Interviewer: The target is Regulator of ribonuclease activity B from Pseudoalteromonas atlantica, and the binder is an antibody Fv.

Target: MSTEEQAEWFEFNQETVEALIEDGSDSTKPHTIEYHFAGDDFDVLEKAAVDAFKAGFEVGDAEELMLDDGGTIFCFDAVVERLLDVDLINADTVKLLAIAQKQNVQFDGWGTYFIES

Starting design: VH: EVQLVQSGAEVKKPGASVKVSCKASGYTFTIYWMHWVRQAPGQGLEWIGGINPRNGKTYYRRKFQGRVTMTADTSTSTVYMELSSLRSEDTAVYYCARPNWIRPGPGGPPAYWGQGTLVTVSS VL: DVQVTQSPSSLSASVGDRVTITCRSSQSLLYSNGRNYLSWYLHKPGKAPQLLIYDASNRASGVPDRFSGSGSGTDFTLTISSLQPEDFATYYCLQYYYIPYTFGQGTKVEIK

Predicted structure:
Amino acid sequence: MSTEEQAEWFEFNQETVEALIEDGSDSTKPHTIEYHFAGDDFDVLEKAAVDAFKAGFEVGDAEELMLDDGGTIFCFDAVVERLLDVDLINADTVKLLAIAQKQNVQFDGWGTYFIES
Amino acid sequence: EVQLVQSGAEVKKPGASVKVSCKASGYTFTIYWMHWVRQAPGQGLEWIGGINPRNGKTYYRRKFQGRVTMTADTSTSTVYMELSSLRSEDTAVYYCARPNWIRPGPGGPPAYWGQGTLVTVSS
Amino acid sequence: DVQVTQSPSSLSASVGDRVTITCRSSQSLLYSNGRNYLSWYLHKPGKAPQLLIYDASNRASGVPDRFSGSGSGTDFTLTISSLQPEDFATYYCLQYYYIPYTFGQGTKVEIK
């Protein structure tokens, strides 16, 4: 189950890194990579944030968001500076999926801000 | 260069459905969400929703939930928006638009826009 | 839904004028990464909207430097330092922190 999820994220990571470089993001510069976590329990999500901090990521406090249907969700980002290198992002993903599984929260993928050459 | 080319104008009667297409080129189709925004005559811009073409995940503004369906065809790099049970207030120009970077969820603000598709609903 | 409200709804100005448009959000748009998820658009009849400013203060590619954005949290400002003939248009802010994304009602900038 987690092995299959990991393989899907590795495929996404490779496609995304390749596309960003092909679309012209400056691969010679570190990008701010923001890994997104979400969950429906604030205290549980805060434990995941602590684990991410201990694993070497910058983290903010968990934040509450209102959904359009009236429900709530909590989220935080684990942030790191990385070259757009799929091996580095996959290594981060392994750590962060393990944290998400341990704390029973969602790992929602990652994003970055395009760096123009 | 990024290009979004939409299907042509449509004239519909109340109660019908319309399906607008948006063909993308010049970038990797599957890694960016596609948004839909409309403008009715004399009105402002209104976000309708968005789709992740990789996995088909959608978010719809609540007022359109149940009437709108967004789909993506990765083999043709085309996104579709279908709006059913049309009313005269659905008369608008409909735009597809792509954000200029990748983020979790629907991404950033729409940045690259299609030319617009006028949908006219009249009896 | 998060509401964003623009002021003024319309204004008349001359070429060369400094124009200021404000956008107020019912909820803070400042995320924990330090970014404000508020953008500004220019829209002319018959044309697609054009992104001017993203993340409150960043100019989009190809946008002239007479356009600038500022503000944080709930209060944001678009400034056009010296209005040009091509700038007569309707301007919209957009919040993209909460789903659904919501536009302001628009500010029409007309020639005096």

How does this design sit?

Designer: Every structure and effect on binding here comes from computation rather than measurement. Numbering is sequential along each chain; H: and L: mark the binder's heavy and light chains, and target residues have no prefix.

The heavy chain meets a helix, with H:Thr28 and H:Ile31 against Ala19, H:Ile102 against Leu20, and H:Arg54 lying on Phe12 while pairing with Glu15. H:Pro104 rests on the sheet at His36 and Trp110. The light chain hydrogen-bonds to Glu34, Glu63 and Asp77, and both chains touch Tyr113.

Interviewer: In CDR-H1, H:Ile31 leans on Ala19. What does H:I31F do?

Designer: It scores far below the starting design, our baseline. The mutant has no reliably predicted placement, so I can only suggest that the ring is too bulky beside the helix.

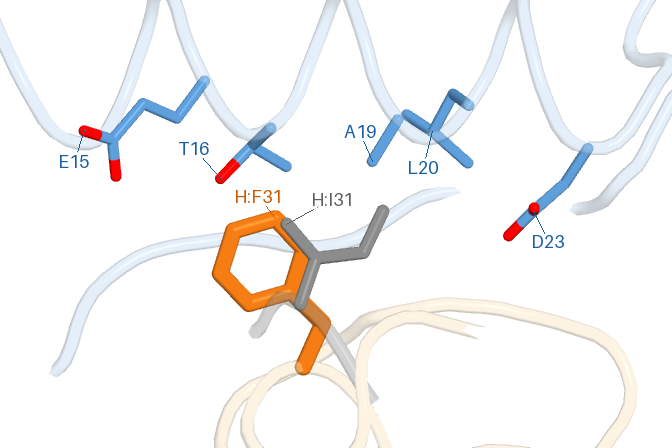
H:I31F near Thr16, Ala19 and Leu20, with the old side chain gray, the new one orange and target residues blue. Throughout, dashed lines are the polar contacts of just the one model drawn; the description keeps to bonds found in a majority of the models.

Interviewer: H:Arg103, in CDR-H3, only grazes Gly111 and Tyr113. What about H:R103Y?

Designer: That scores about level with the baseline, so arginine stays. The tyrosine lies against Trp9, Phe12 and Gly109 and hydrogen-bonds to the backbone at Asp108 and Gly111. These added contacts bring no clear benefit.

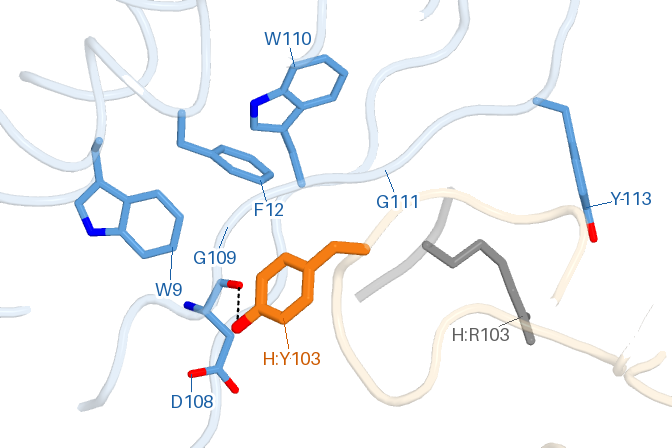
H:R103Y with Trp9, Phe12, Asp108 and Gly111.

Interviewer: Its neighbour H:Ile102 touches Leu20. How does H:I102T fare?

Designer: It scores below the baseline, and its position on the target is uncertain. In this setting, the smaller, polar threonine may give up hydrophobic contact without compensation.

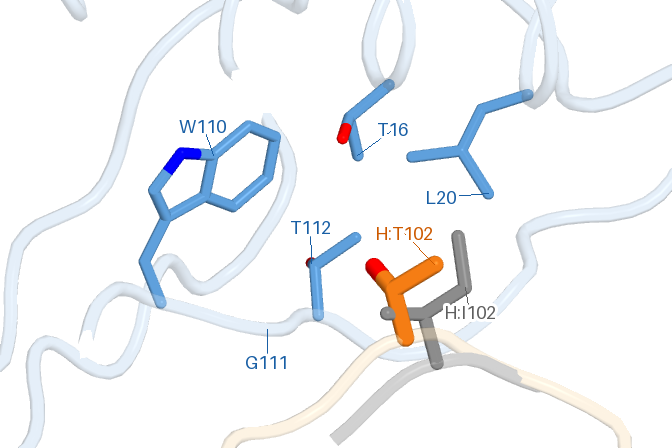
H:I102T with Thr16, Leu20 and Thr112.

Interviewer: In CDR-L1, L:Arg35 lies against Tyr113. And L:R35W?

Designer: This mutant scores below the baseline, with no dependable structure to inspect. A rigid indole may fit less easily than flexible arginine, or the charge may matter near this acidic surface.

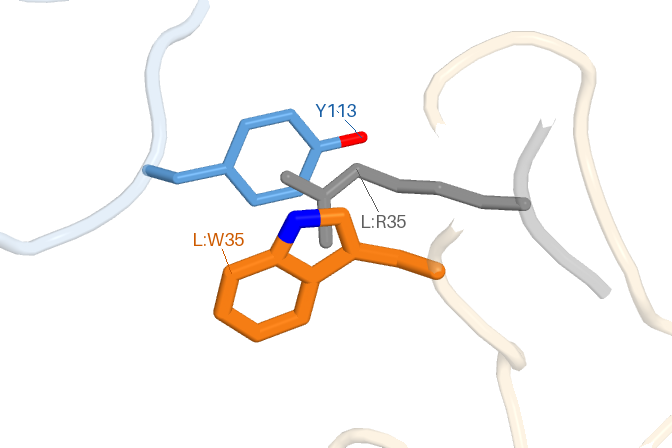
L:R35W beside Tyr113.

Interviewer: Take H:I102T/H:P110N/L:Y97K. H:Ile102 touches Leu20, H:Pro110 in CDR-H3 has no lasting contact, and L:Tyr97 in CDR-L3 hydrogen-bonds to Glu63.

Designer: The combination scores far above the baseline and replaces it. H:Thr102 hydrogen-bonds to the backbone of Thr112, while L:Lys97 forms a salt bridge with Glu63 and touches Leu65. H:Asn110 makes no steady contact. Along the helix, H:Thr28 gains hydrogen bonds to Asp23 and H:Ile31 reaches Leu20.

Since H:I102T alone is unfavorable, it seems to need one or both partners. Lysine suits the acidic loop, and removing proline may let CDR-H3 settle differently, but neither effect is isolated.

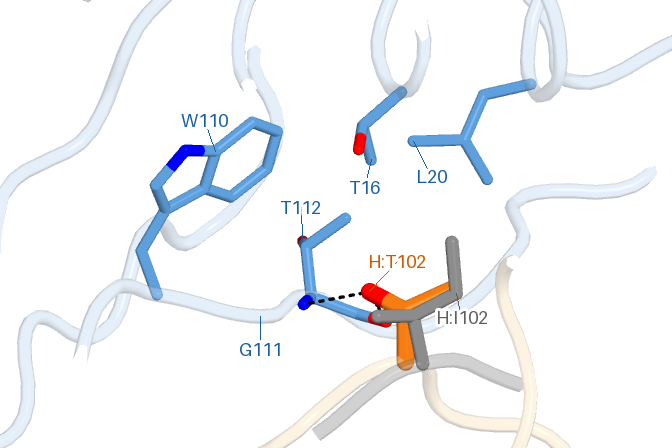
H:I102T with Leu20, Gly111 and Thr112.

Interviewer: L:Arg35 now pairs with Glu34 as well as touching Tyr113. What happens with L:R35N?

Designer: It scores much like the baseline and is not kept. The shorter asparagine hardly reaches either residue, and Asp77 loses its bonds to H:Arg103 and L:Tyr31, though H:Arg103 gains contact with Tyr113. The charge appears dispensable here, making bulk the likelier problem with tryptophan.

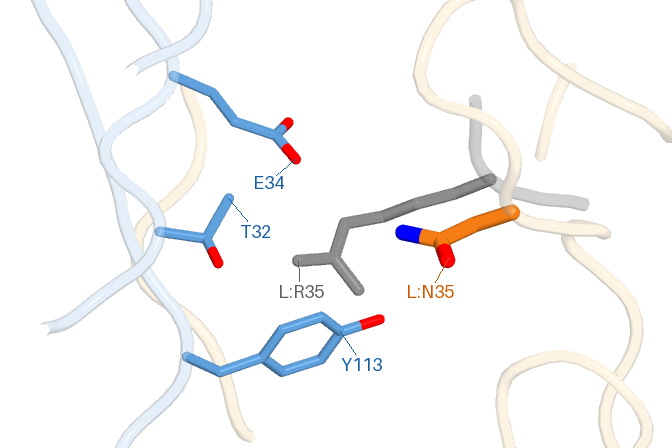
L:R35N with Thr32, Glu34 and Tyr113.

Interviewer: H:Tyr27 in CDR-H1 just brushes Asp23. What of H:Y27N?

Designer: The mutant scores below the baseline. Asparagine hydrogen-bonds to Glu22, and H:Tyr32 to Asp23, but H:Thr28 loses its backbone bond to Asp23 and H:Ile31 leaves Leu20. The original ring may help shape the loop for its neighbours.

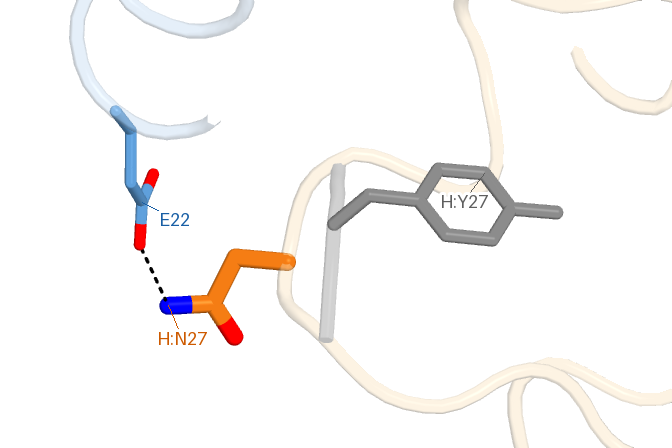
H:Y27N beside Glu22, with the old binder laid onto the new pose.

Interviewer: H:Arg103 now makes salt bridges with Glu34 and Asp77 and touches Gly111. How does H:R103Y do in this background?

Designer: It scores about even with the baseline, which stays. Tyrosine meets Phe12 and makes a backbone bond with Gly111. H:Trp101 gains contacts, while framework residue H:Arg62 loses some with Asp68. The gains and losses plausibly cancel.

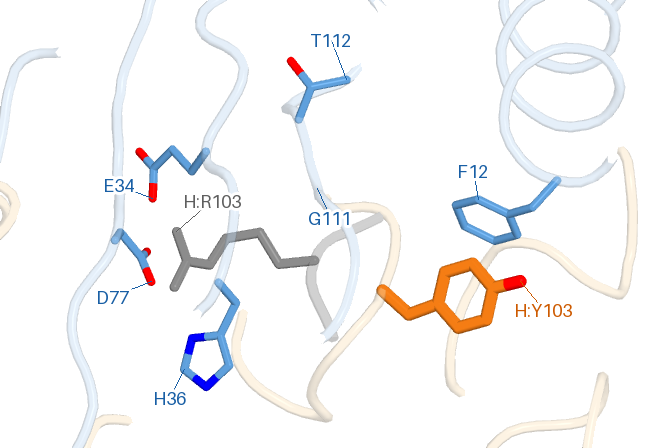
H:R103Y with Phe12, Glu34, Asp77 and Gly111.

Interviewer: L:Leu30 in CDR-L1 scarcely reaches Glu63. What about L:L30H?

Designer: There is no clear change, and leucine stays. Histidine is equally peripheral, which probably explains the tolerance despite some reshuffled contacts elsewhere.

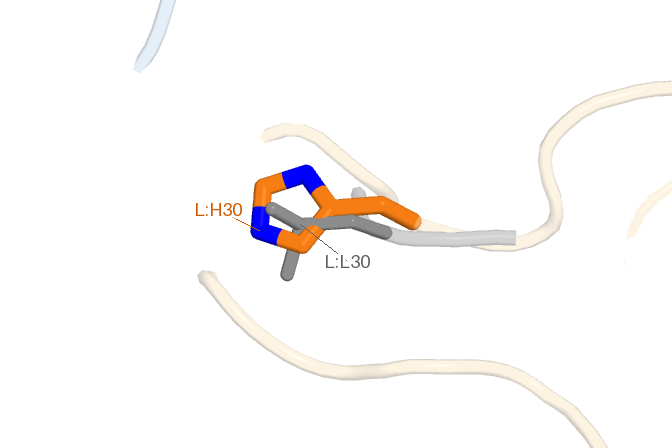
L:L30H, with no target residue close enough to draw.

Interviewer: H:Thr102 bonds to the backbone of Thr112. What does the reversal H:T102I do?

Designer: It scores far below the baseline. Isoleucine keeps the backbone-to-backbone bond and touches Thr16 and Leu20, but it has no hydroxyl to offer Thr112. The binder shifts, and H:Thr28 loses Ala19 and Asp23. So threonine matters in this background, perhaps because its small polar side chain permits a seating that the starting design cannot exploit.

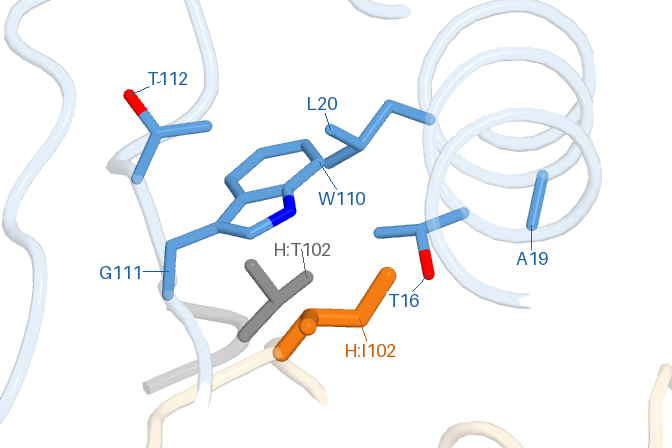
H:T102I with Thr16, Leu20 and Thr112.

Interviewer: Consider H:R54A/H:P104N/H:P109W. H:Arg54 in CDR-H2 engages Phe12 and Glu15; in CDR-H3, H:Pro104 rests on Trp110 and H:Pro109 skims Tyr113.

Designer: Together they score below the baseline. H:Asn104 touches Phe12 and Gly109 and bonds to the backbone of Asp108, but neither H:Ala54 nor H:Trp109 holds a contact. H:Arg103 also loses its pairing with Glu34. Giving up the Glu15 salt bridge is a plausible cost, though no single substitution can be blamed.

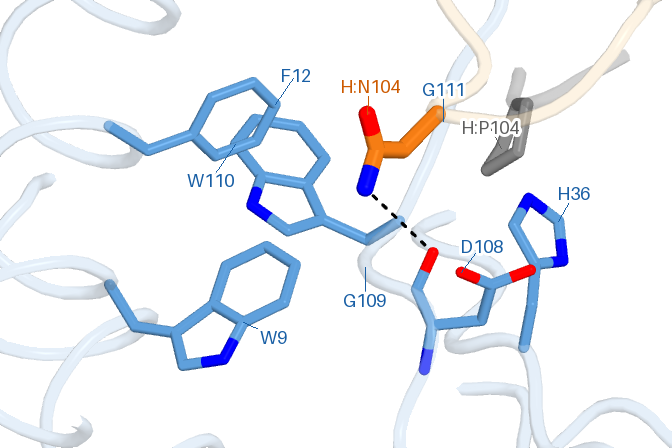
H:P104N with Phe12, Asp108, Gly109 and Trp110.

Interviewer: L:Tyr96 in CDR-L3 has no persistent target contact. And L:Y96M?

Designer: It scores on a par with the baseline and is not carried forward. Methionine makes no steady contact either, and the changes elsewhere seem to balance.

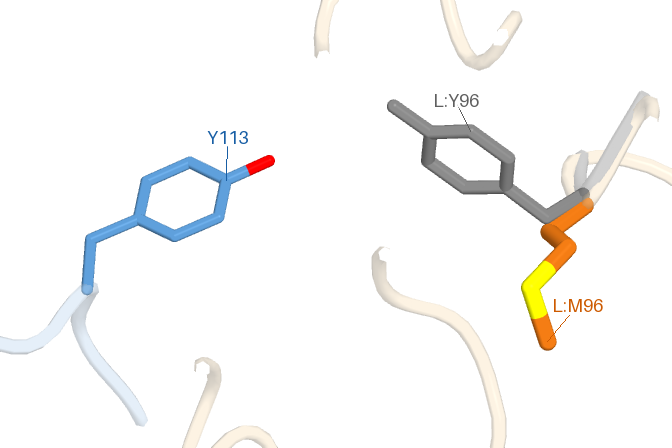
L:Y96M near Tyr113.

Interviewer: What about H:T102L/H:R103N/H:P104Y? In order, the old residues bond to Thr112, pair with Glu34 and Asp77, and rest on Trp110.

Designer: That mutant scores below the baseline. H:Leu102 touches Leu20 and Thr112, H:Asn103 meets Phe12, and H:Tyr104 meets His36. This stretch loses its hydrogen bonds and salt bridges, and the new packing may not repay them, but the individual effects cannot be separated.

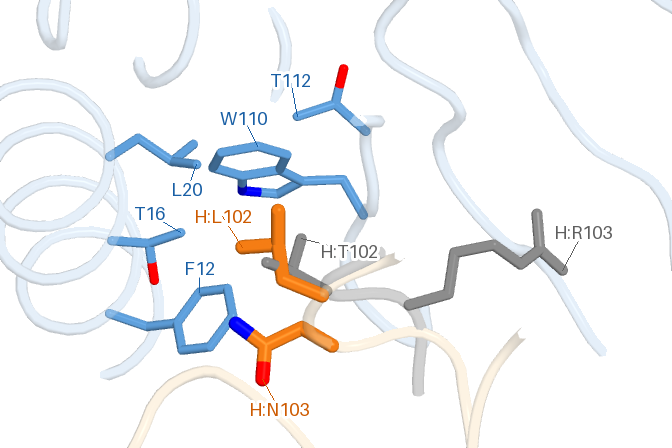
H:T102L/H:R103N with Phe12, Leu20 and Thr112, with the old binder laid onto the new pose.

Interviewer: H:Trp101 in CDR-H3 sits against Tyr113. How does H:W101A fare?

Designer: It scores above the baseline and is carried forward. Alanine still touches Tyr113. H:Arg103 gains a hydrogen bond to Tyr113 while losing its Asp77 salt bridge, and H:Pro104 reaches Asp108 and Gly109. Removing the large ring probably lets the loop fit the sheet more closely.

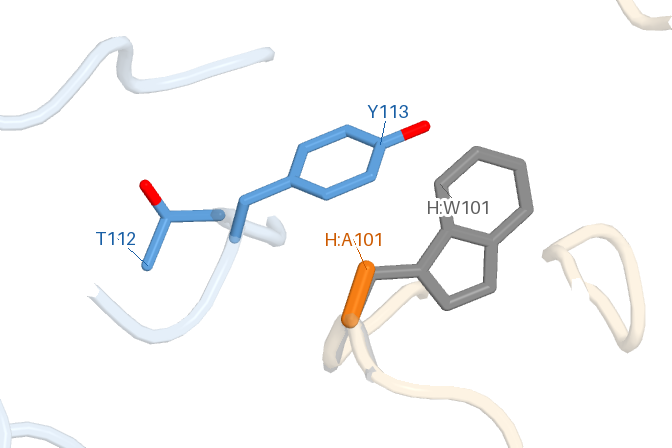
H:W101A with Thr112 and Tyr113.

Interviewer: Now H:R103V/L:L30E/L:K97Y. H:Arg103 engages Glu34 and Tyr113, L:Leu30 grazes Glu63, and L:Lys97 pairs with Glu63 and touches Leu65.

Designer: This scores far below the baseline. H:Val103 only brushes Phe12 and Trp110, L:Glu30 has no lasting contact, and L:Tyr97 offers Glu63 just a hydrogen bond. The binder shifts, gaining contacts with Phe114. Removing positive charges while adding a negative one likely suits this acidic target poorly, although each substitution's share is unknown.

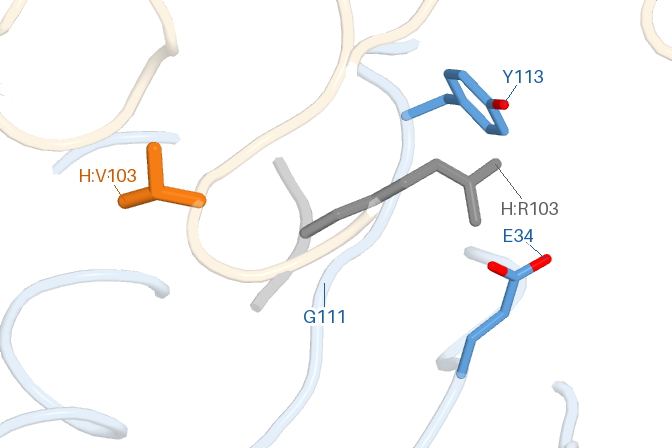
H:R103V with Glu34, Gly111 and Tyr113.

Interviewer: H:Pro104 now lies against His36, Asp108, Gly109 and Trp110. What does H:P104T do?

Designer: It scores about the same as the baseline, so proline stays. Threonine reaches Trp9 and Phe12 and bonds to the backbone at Asp108 and Trp110. Hydrogen bonding weakens at H:Thr102 and H:Arg103 in the model, which may offset that.

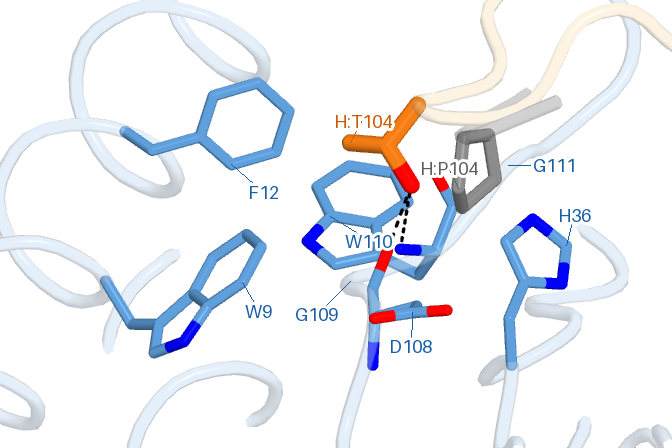
H:P104T with Trp9, Phe12, Asp108 and Trp110.

Interviewer: H:Gly107 in CDR-H3 makes no steady contact. What about H:G107Q?

Designer: The mutant scores above the baseline and takes its place. Glutamine only skims Leu65 and Met66, which hardly explains the gain. H:Thr102 now nestles against Leu20, Gly111 and Thr112 while losing its side-chain bond to Thr112, so the benefit may come through loop shape, with a flexible glycine removed.

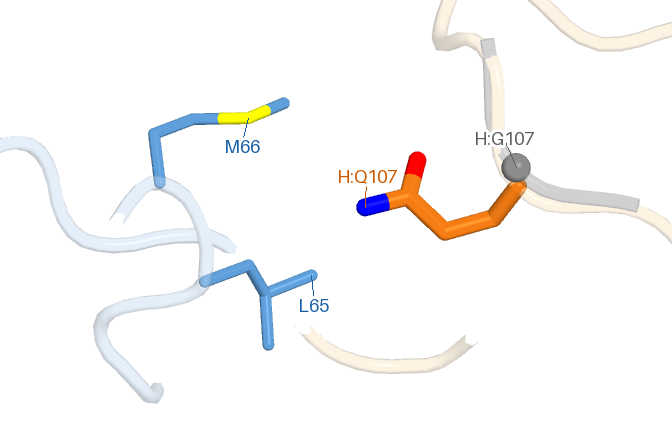
H:G107Q with Leu65 and Met66.

Interviewer: And H:T28H/L:Y31I/L:S61K? H:Thr28 touches Ala19 and bonds to Asp23. L:Tyr31 in CDR-L1 lies against Leu65 and Phe76 and bonds to Asp77, while L:Ser61 in CDR-L2 grazes Glu116.

Designer: The set scores below the baseline. H:His28 keeps Ala19 and Asp23 and adds Glu22, and L:Lys61 forms a salt bridge with Glu116. However, L:Ile31 is left merely brushing Glu63, and H:Arg62 loses its salt bridge with Asp68. Losing the tyrosine's ring and hydroxyl may outweigh the gains, though that substitution is not isolated.

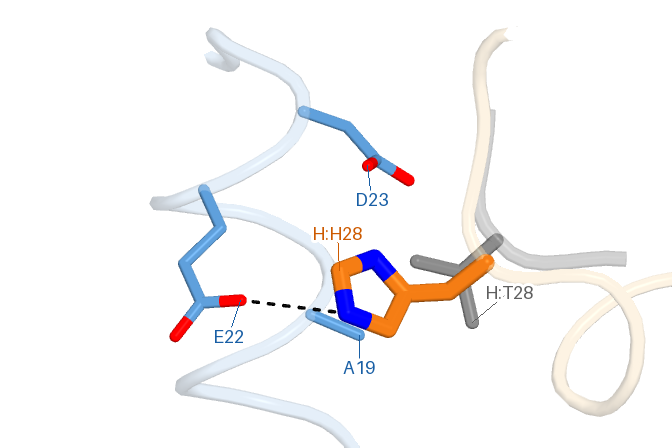
H:T28H with Ala19, Glu22 and Asp23.

Interviewer: Which design comes out best overall?

Designer: The one carrying H:W101A/H:I102T/H:G107Q/H:P110N/L:Y97K. It scores far above the start, and its interface is confidently predicted.

Final design: VH: EVQLVQSGAEVKKPGASVKVSCKASGYTFTIYWMHWVRQAPGQGLEWIGGINPRNGKTYYRRKFQGRVTMTADTSTSTVYMELSSLRSEDTAVYYCARPNATRPGPQGPNAYWGQGTLVTVSS VL: DVQVTQSPSSLSASVGDRVTITCRSSQSLLYSNGRNYLSWYLHKPGKAPQLLIYDASNRASGVPDRFSGSGSGTDFTLTISSLQPEDFATYYCLQYKYIPYTFGQGTKVEIK

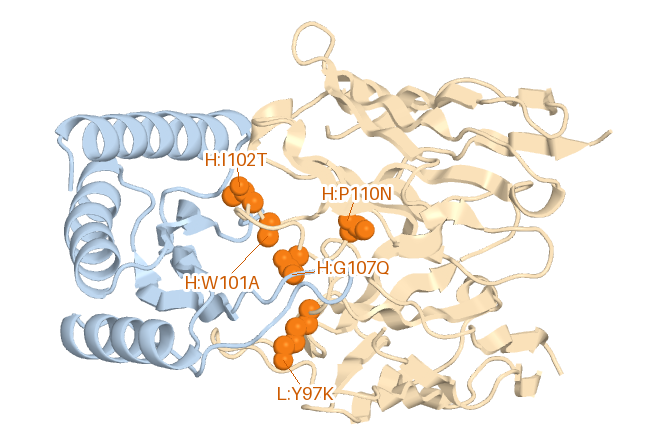
The whole final complex, with the target pale blue, the binder pale orange and side chains that differ from the start as orange spheres.

Interviewer: What does this target want from a binder?

Designer: The predictions favor a CDR-H3 fitted closely along Asp108 to Phe114, with backbone bonds from H:Asn100 and H:Thr102. They prefer small alanine at H:101 and glutamine over glycine at H:107. Threonine is favored at H:102, but only once H:P110N/L:Y97K accompanies it. Proline or threonine serves at H:104, and arginine or tyrosine at H:103.

Around that loop, the favored design meets acidic residues with positive ones: H:Arg54 at Glu15, L:Lys97 at Glu63, H:Arg62 at Asp68, and H:Arg103 and L:Arg35 at Glu34, although either of those last two can be exchanged singly. H:Thr28 and H:Ile31 hold the helix, L:Tyr31 supplies a ring and hydroxyl at Asp77, and the backbone of L:Ile99 follows the loop from Leu65 to Asp68.

The predictions argue against bulky aromatics at H:31 or L:35, asparagine at H:27, and combinations that strip away salt bridges or L:Tyr31. Extra contacts alone often bring nothing, so judge each substitution by how its neighbours sit as well.